Tuning a nanobody against an Endozoicomonas MATH domain protein

The target is a MATH domain-containing protein from Endozoicomonas, possibly just one domain of it.

Target sequence: MKVWRFKILVGYCFALFANLLLSSDGFAFSDTEKRITSLKLMMHAKVSTLKHHNVRLLWKIEGYTQKMLDAITGRKTAIYSPPIYTSPFGYQFRAKLYLNGDGLGQGTHLSLFFVLMKGDYDEFLPWPFQKKITMTLIDQANAGNVTDAFFSDPCSSSFQKPVSDMNIAIGIPTFLPLSTVDKMDNRQFIKDDTLFIQLNVD

Starting nanobody, numbered sequentially along the chain: QVQLVESGGGLVQAGGSLRLSCAASGSTFSNLSVGWYRQAPGKQRDFLAVITYKGETVYADSVKGRFTISRDNAKNTAYLQMNSLKVEDTAVYYCAASEKSLYSVVYWGQGTQVTVSS

Modelled complex:
């Protein structure tokens, strides 16, 4: 917490300095005034994101049919979300999805995983990673999402400080049966060849 | 670590039935998904059925309607009820399990022989 408190303090001091310059800078020349305004906007954006308690990755996956074919044939068995941070100075992670399954779910289930990644702020963060990870497949007909969750295991190497770009993926190999992905009562997970995956990190 | 022990294999006449059991220890059983596989000599391992920690089931087309997977969380055991057995069902049958929040690691039992005679 000491290092994190220092980074937060530095961020607040920079925001306060930028605000003081802008408020006292009513007579500033245009180039300098533009730079200060840009810095203030950046700091306000960063402060706003620090107010969020829950980080949510919303992952839009287009081209489902081709990606499923690639998974079945083995050309590309897994796909990755874009990386995202848990907070402006937080942990970096991404989702990993096997459309034709992995492990016990191979050929039968969607297998959905969380991947902790080397992030810019790892030296200032507590380790091991300690969060609840919630995984959701969005029902685009709003009749009922598929949701499951697990807590990070502090003994798992997947939740230690990364020494390479990505830690070993961890998640739910049997997240959802493939037989139900396209088949609906009044739910629709695939629409216009597109699905949505959400990860929440608490 | 999860340990799996299969039982219930043996010799059966074609058209007959067997019930295989898979007893699990070393983890909370309600967090396990359990599957059954088989391997005949000289062939690759075939998927048969899986029952998830939520109780959802998936079957291979080759056994759908003849085999039924189930679980009893109170007994830490999963079952494979095999009906209308055929000579081509002769194989070593393996139980497999995976934990909900683990590295896609699959734990395997030692296998139990099922032999279907004509």
């Amino acid at each position: 917490m000491k290092v994190w408190r220092f980074k937060i303090l530095v961020g607040y001091c920079f925001a306060l300095f930028a605000n003081l310059l802008l408020s006292s800078d009513g007579f500033a020349f245009s180039d300098t005034e533009k730079r200060i305004t840009s810095l203030k906007l950046m700091m306000h954006a960063k402060v706003s994101t620090l107010k969020h308690h829950n980080v949510r990755l919303l992952w839009k996956i287009e081209g489902y049919t081709q990606k499923m074919l690639d998974a079945i044939t083995g050309r590309k068995t897994a796909i990755y979300s874009p990386p995202i941070y848990t907070s402006p100075f937080g942990y970096q992670f991404r989702a990993k999805l096997y459309l034709n399954g992995d492990g016990l779910g191979q050929g039968t289930h969607l297998s959905l995983f969380f991947v902790l990644m080397k992030g810019d702020y790892d030296e200032f963060l507590p380790w091991p990673f300690q969060k609840k990870i919630t995984m959701t497949l969005i029902d685009q007909a709003n009749a009922g999402n598929v949701t499951d969750a697990f807590f990070s295991d502090p003994c798992s190497s997947s939740f230690q400080k990364p020494v390479s770009d990505m830690n070993i993926a961890i998640g739910i190999p049997t997240f959802l049966p493939l037989s139900t992905v396209d088949k609906m009562d009044n739910r629709q997970f695939i629409k216009d060849d597109t699905l949505f995956i959400q990860l929440n990190v608490d | 670590q999860v340990q799996l022990v299969e039982s219930g294999g043996g010799l059966v006449q074609a058209g007959g039935s067997l019930r295989l059991s898979c007893a699990a220890s070393g983890s909370t059983f309600s967090n396990l998904s359990v599957g059954w596989y088989r391997q005949a000599p000289g062939k690759q391992r075939d998927f048969l059925a899986v029952i998830t920690y939520k109780g959802e089931t998936v079957y291979a087309d080759s056994v759908k309607g003849r085999f039924t997977i189930s679980r009893d969380n109170a007994k830490n055991t999963a079952y494979l009820q095999m009906n209308s057995l055929k000579v081509e069902d002769t194989a070593v049958y393996y139980c497999a399990a995976s934990e909900k929040s683990l590295y896609s690691v699959v734990y395997w039992g030692q296998g139990t022989q099922v032999t279907v005679s004509s």

All structures and binding effects here are model predictions, and experiments might show something different.

Round 1: what do K54R in CDR2 and Y103E in CDR3 do? Result: the pair is predicted to strengthen binding greatly and becomes the parent. Arg54 keeps lysine's salt bridge to target Asp148 and adds hydrogen bonds to the target backbone at Thr174 and Phe175. Tyr103 lay against target Ile168 and Ile170, while Glu103 pairs with the target's Lys96 and hydrogen-bonds to its Tyr98 and Ala169, despite the like charge of its Asp102 nearby. Either swap could carry the gain.

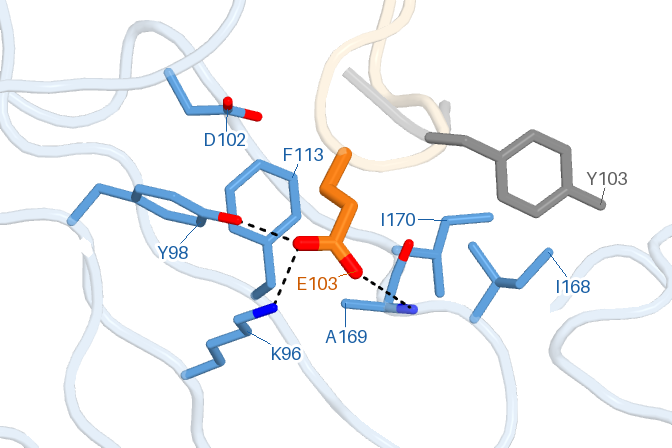
Y103E near target Lys96, Tyr98, Asp102 and Ala169, with the old side chain gray, the new one orange and target residues blue. The close-ups each come from a single predicted structure, whose polar contacts are dashed; the discussion ignores those that don't recur across predictions.

Round 2: how do K100R and S101Y in CDR3 fare? Result: they come out behind in the prediction. Arg100 preserves lysine's bonds to target Asp148 and the Ala149 backbone, and Tyr101 adds packing on target Phe150 and Ile170. The contacts don't explain the loss.

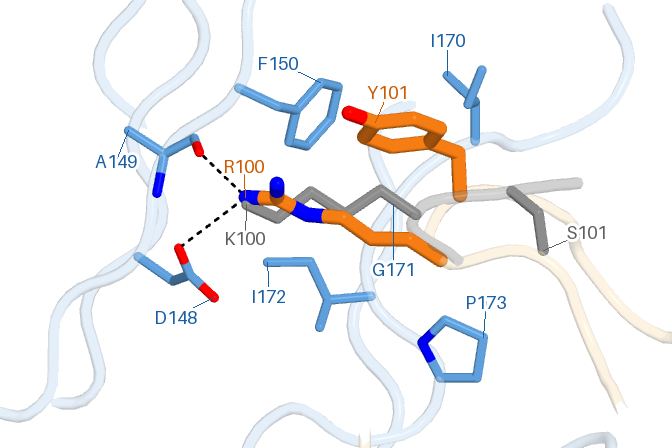
K100R and S101Y near target Asp148, Ala149, Phe150 and Ile170.

Round 3: what about V58Y in CDR2 with S101Q? Result: this is predicted to weaken binding sharply. Val58 rests on target Thr108 and Pro177, and the larger tyrosine trades Thr108 for His109. Gln101 reaches target Ile170, but binder Arg54 loses its hydrogen bonds to the target backbone. The added bulk may unsettle CDR2.

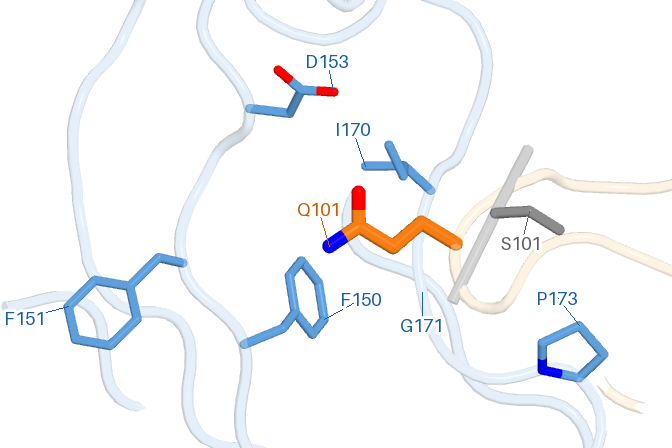
S101Q near target Phe150, Ile170 and Gly171.

Round 4: what happens with S98Y and E103P in CDR3? Result: the variant comes out far behind in the prediction. It has no reliable pose, so any reason is a guess. Tyrosine may be too large where Ser98 meets target Leu104, and proline lacks both Glu103's charge and its backbone NH.

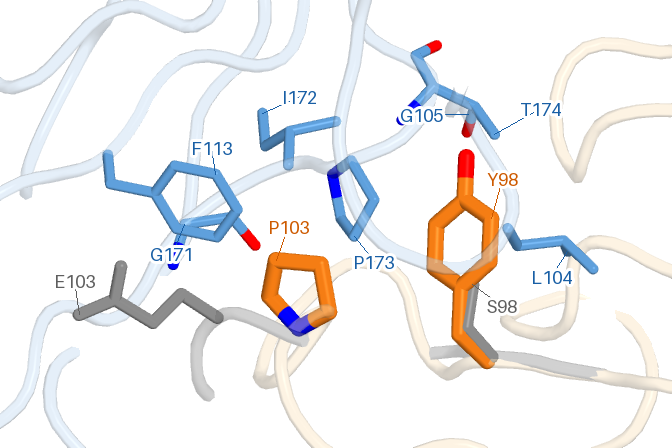
S98Y and E103P laid onto the parent's pose, near target Leu104, Phe113 and Pro173.

Round 5: how about S33H in CDR1 with S98Q? Result: together they are predicted to weaken binding substantially. Ser33 hydrogen-bonds to target Thr174, which His33 only grazes. Gln98 gains a bond to the target's Leu104 backbone, yet binder Tyr53 loses its hydrogen bond to target Asp148. Larger side chains here may push neighbors out of place.

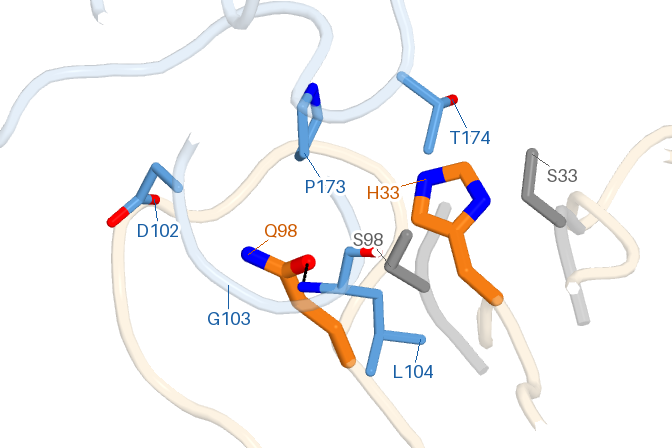
S33H and S98Q near target Leu104, Pro173 and Thr174.

Round 6: what do T52N in CDR2 and E103M change? Result: predicted binding is about level, and the parent stays. Asn52 trades packing on target His109 and Thr174 for a bond to the Thr174 backbone. Met103 gives up glutamate's polar contacts and leans on target Ile168. Those contacts may be dispensable, unless the swaps offset each other.

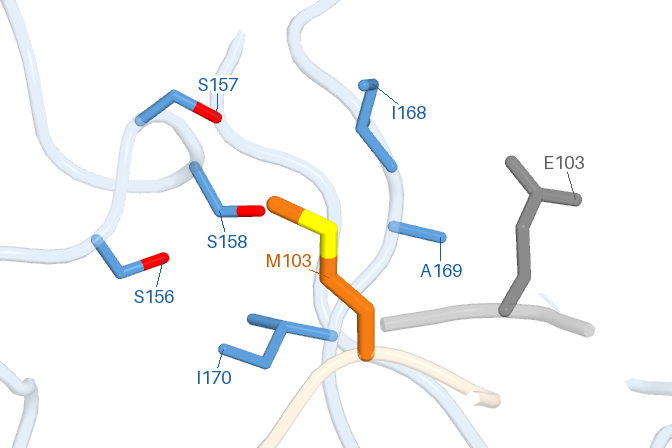
E103M near target Ser156, Ile168 and Ile170, with the old binder laid onto the new pose.

Round 7: how does S33G fare with E99N in CDR3? Result: the pair falls behind in the prediction. Glycine has no hydroxyl to offer target Thr174, while position 99 only brushes target Pro173 before and after. The missing hydrogen bond is the likelier cause.

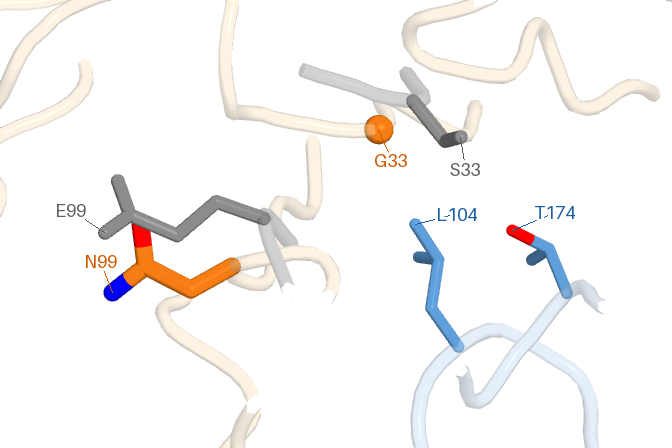
S33G and E99N with target Leu104 and Thr174.

Round 8: what about V50L in CDR2 with S101K? Result: these are predicted to weaken binding markedly. Leu50 sits on target Leu104 as valine did, and Lys101 adds a salt bridge to target Asp153 and packing on Ile170. The contacts offer no clear reason for the drop.

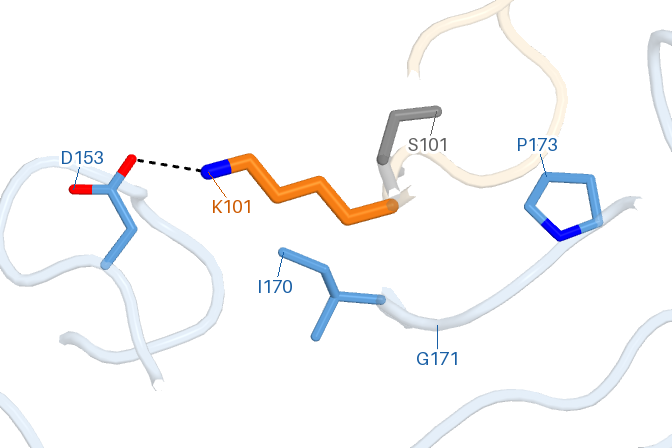
S101K near target Asp153, Ile170 and Gly171.

Round 9: what do L102S and V105P do in CDR3? Result: they come out ahead in the prediction, giving a new parent. Leu102 lay on target Ile170, whereas Ser102 takes over binder Ser101's backbone bond to target Gly171. Ser101 settles on target Phe150, and Glu103 leaves the target's Lys96 and Tyr98 for its Ser156 and Ser158. Position 105 has no lasting target contact either way, so proline may act by shaping the loop.

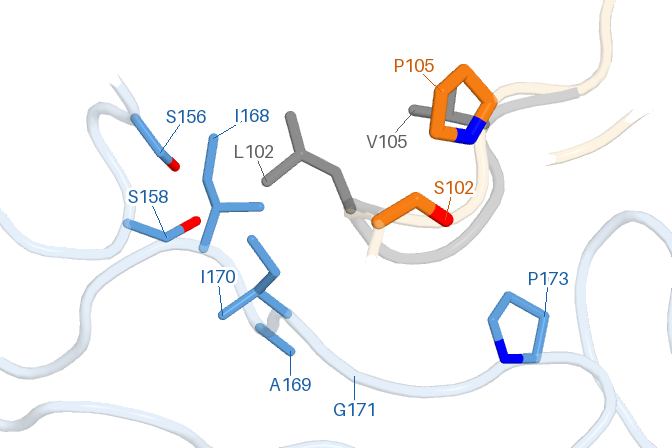
L102S and V105P with target Ser156, Ser158, Ile170 and Gly171.

Round 10: what follows from S33L with Y53R in CDR2? Result: the combination is predicted to weaken binding greatly. Leu33 touches target Leu104 and Pro173 but cannot hydrogen-bond to Thr174. Tyr53 bonded to target Asp148 and lay against Ile172, while Arg53 finds no stable partner. The nanobody shifts, and Arg54 loses its salt bridge too.

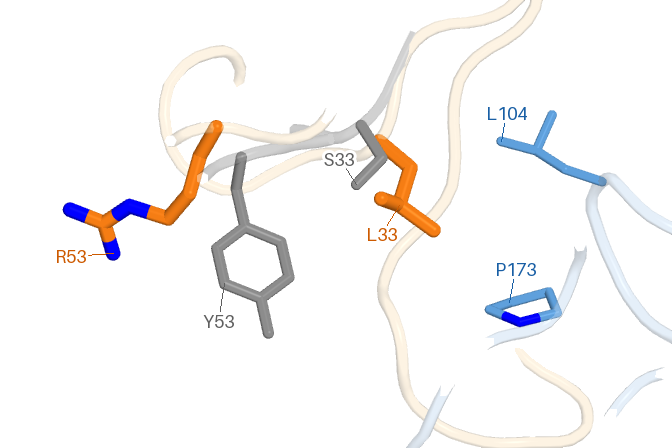
S33L and Y53R with target Leu104 and Pro173, the old binder laid onto the new pose.

Round 11: how do E56D in CDR2 and K100Y fare? Result: they land far behind in the prediction. Asp56 loses only a faint touch on target Pro177. Tyr100 lies along target Gly171 to Pro173, abandoning lysine's bonds to Asp148 and Ala149. The pose moves and binder Tyr53 also leaves Asp148, suggesting that Lys100 anchors this region.

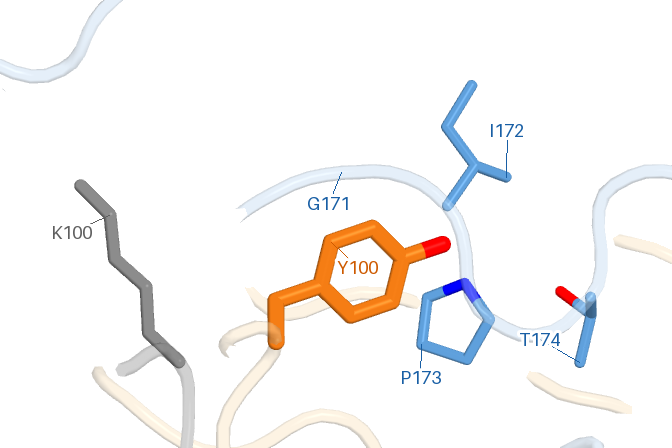
K100Y near target Gly171, Ile172 and Pro173, with the old binder laid onto the new pose.

Round 12: what about T52Q with K100H? Result: a large weakening of binding is predicted. Gln52 loses threonine's contact with target His109. Histidine, shorter than lysine and mostly neutral, forms no salt bridge to target Asp148. The pose shifts again, bringing binder Glu56 near that same negative charge.

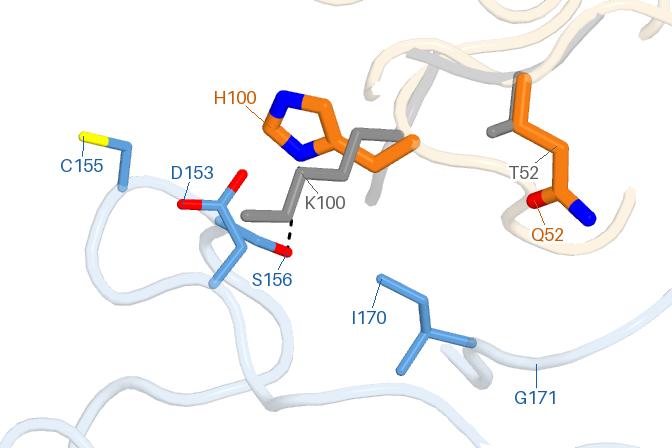
T52Q and K100H with target Asp153, Ile170 and Gly171, the old binder laid onto the new pose.

Round 13: what happens when V50L joins R54P? Result: the variant trails far behind in the prediction. Leu50 still meets target Leu104, but Pro54 cannot replace arginine's salt bridge to Asp148, and binder Ser33 and Val58 lose contacts as well. The lost charge is a plausible cause, though V50L also featured in round 8.

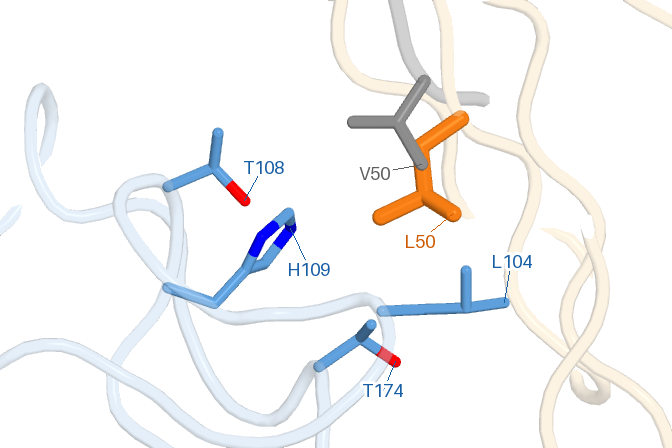
V50L near target Leu104, Thr108, His109 and Thr174.

Round 14: how do K100M and S102I fare? Result: they are predicted to weaken binding considerably. Methionine is long like lysine but uncharged, and the bonds to target Asp148 and Ala149 disappear. Ile102 only skims the target around Ile170, and the Gly171 backbone bond returns to binder Ser101. Position 100 again appears to need its charge.

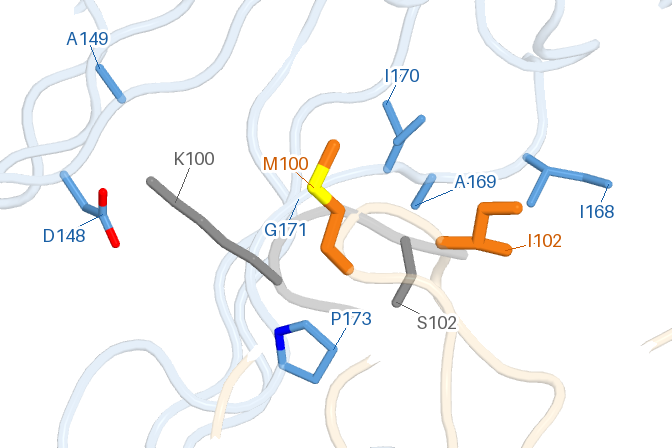
K100M and S102I near target Asp148, Ala149, Ile170 and Gly171.

Round 15: what do T52L and S98W do? Result: they finish far behind in the prediction. No dependable pose emerges. In the parent, Thr52 and Ser98 fit against target His109 and Leu104 respectively, and the larger replacements may not have room.

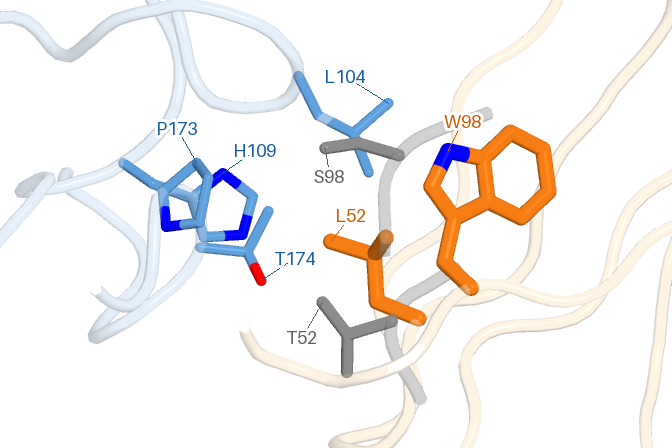
T52L and S98W near target Leu104, His109, Pro173 and Thr174.

Round 16: what about V58Y with A96Y at the base of CDR3? Result: this is predicted to weaken binding heavily. The pose is too uncertain to read contacts from. Tyrosines replace Val58, which rested on target Thr108 and Pro177, and Ala96, which just reached target Leu104, so crowding is a possibility.

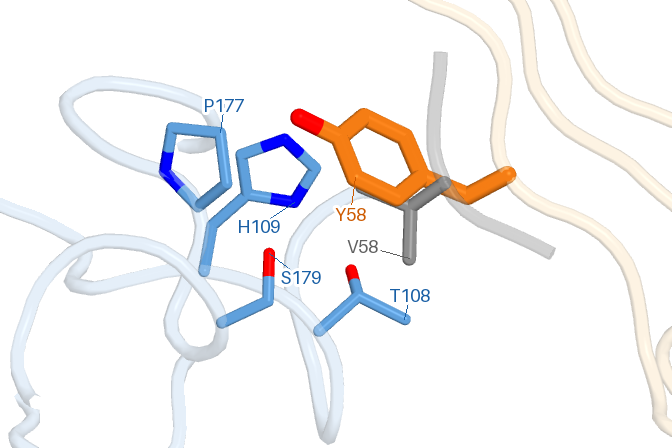
V58Y near target Thr108, His109 and Pro177.

Round 17: how does V34I in CDR1 fare with E56D? Result: the pair is predicted to strengthen binding and is kept. Before and after, position 34 only brushes target Leu104 and position 56 only brushes target Pro177. Binder Thr52 gains packing on target Thr174, but the contacts explain little else.

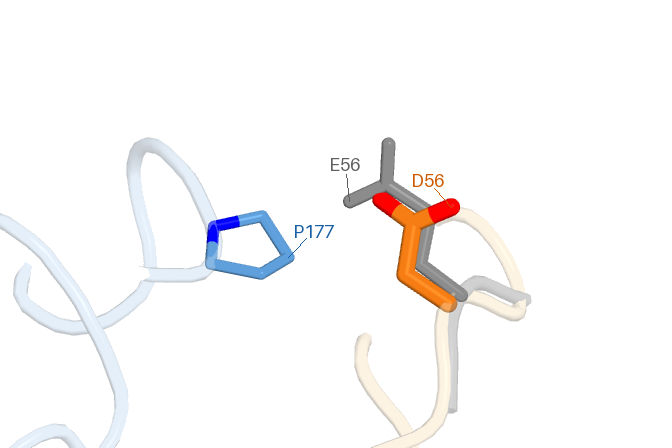
E56D beside target Pro177.

The best design carries V34I, K54R, E56D, L102S, Y103E and V105P. It comes out far ahead of the start in the prediction, with a confidently modelled interface.

Final sequence: QVQLVESGGGLVQAGGSLRLSCAASGSTFSNLSIGWYRQAPGKQRDFLAVITYRGDTVYADSVKGRFTISRDNAKNTAYLQMNSLKVEDTAVYYCAASEKSSESPVYWGQGTQVTVSS

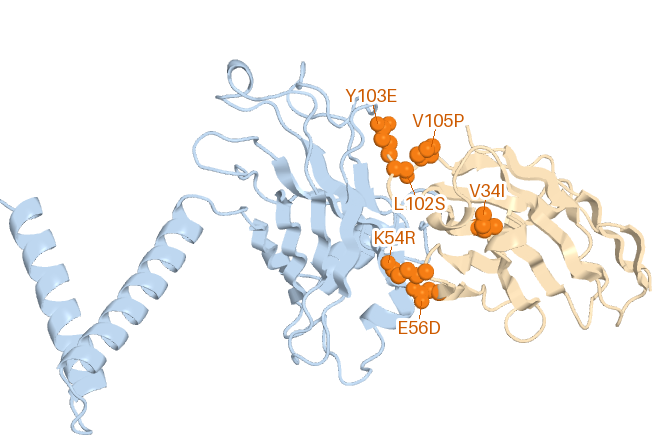
The final complex, target pale blue and binder pale orange, with side chains that differ from the start as orange spheres.

So what does this target want? Swaps came in pairs, so lessons about single positions are inferences. The predictions favor surrounding target Asp148 with the binder's Arg54, Lys100 and Tyr53, combining positive charges with an aromatic hydrogen-bond donor. They favor compact side chains nearby: Ser33 bonding to target Thr174, Val50 and Ser98 on target Leu104, Thr52 on target His109, and Val58 on target Thr108 and Pro177.

In CDR3, they favor a small Ser101 against target Phe150, the Ser102 backbone paired with target Gly171, and Glu103 reaching target Ser156 and Ser158, though methionine at 103 held level in an earlier parent. They disfavor removing the positive charge at 54 or 100 and adding bulk at 33, 50, 58, 98 or 101, even when the larger side chain makes new contacts.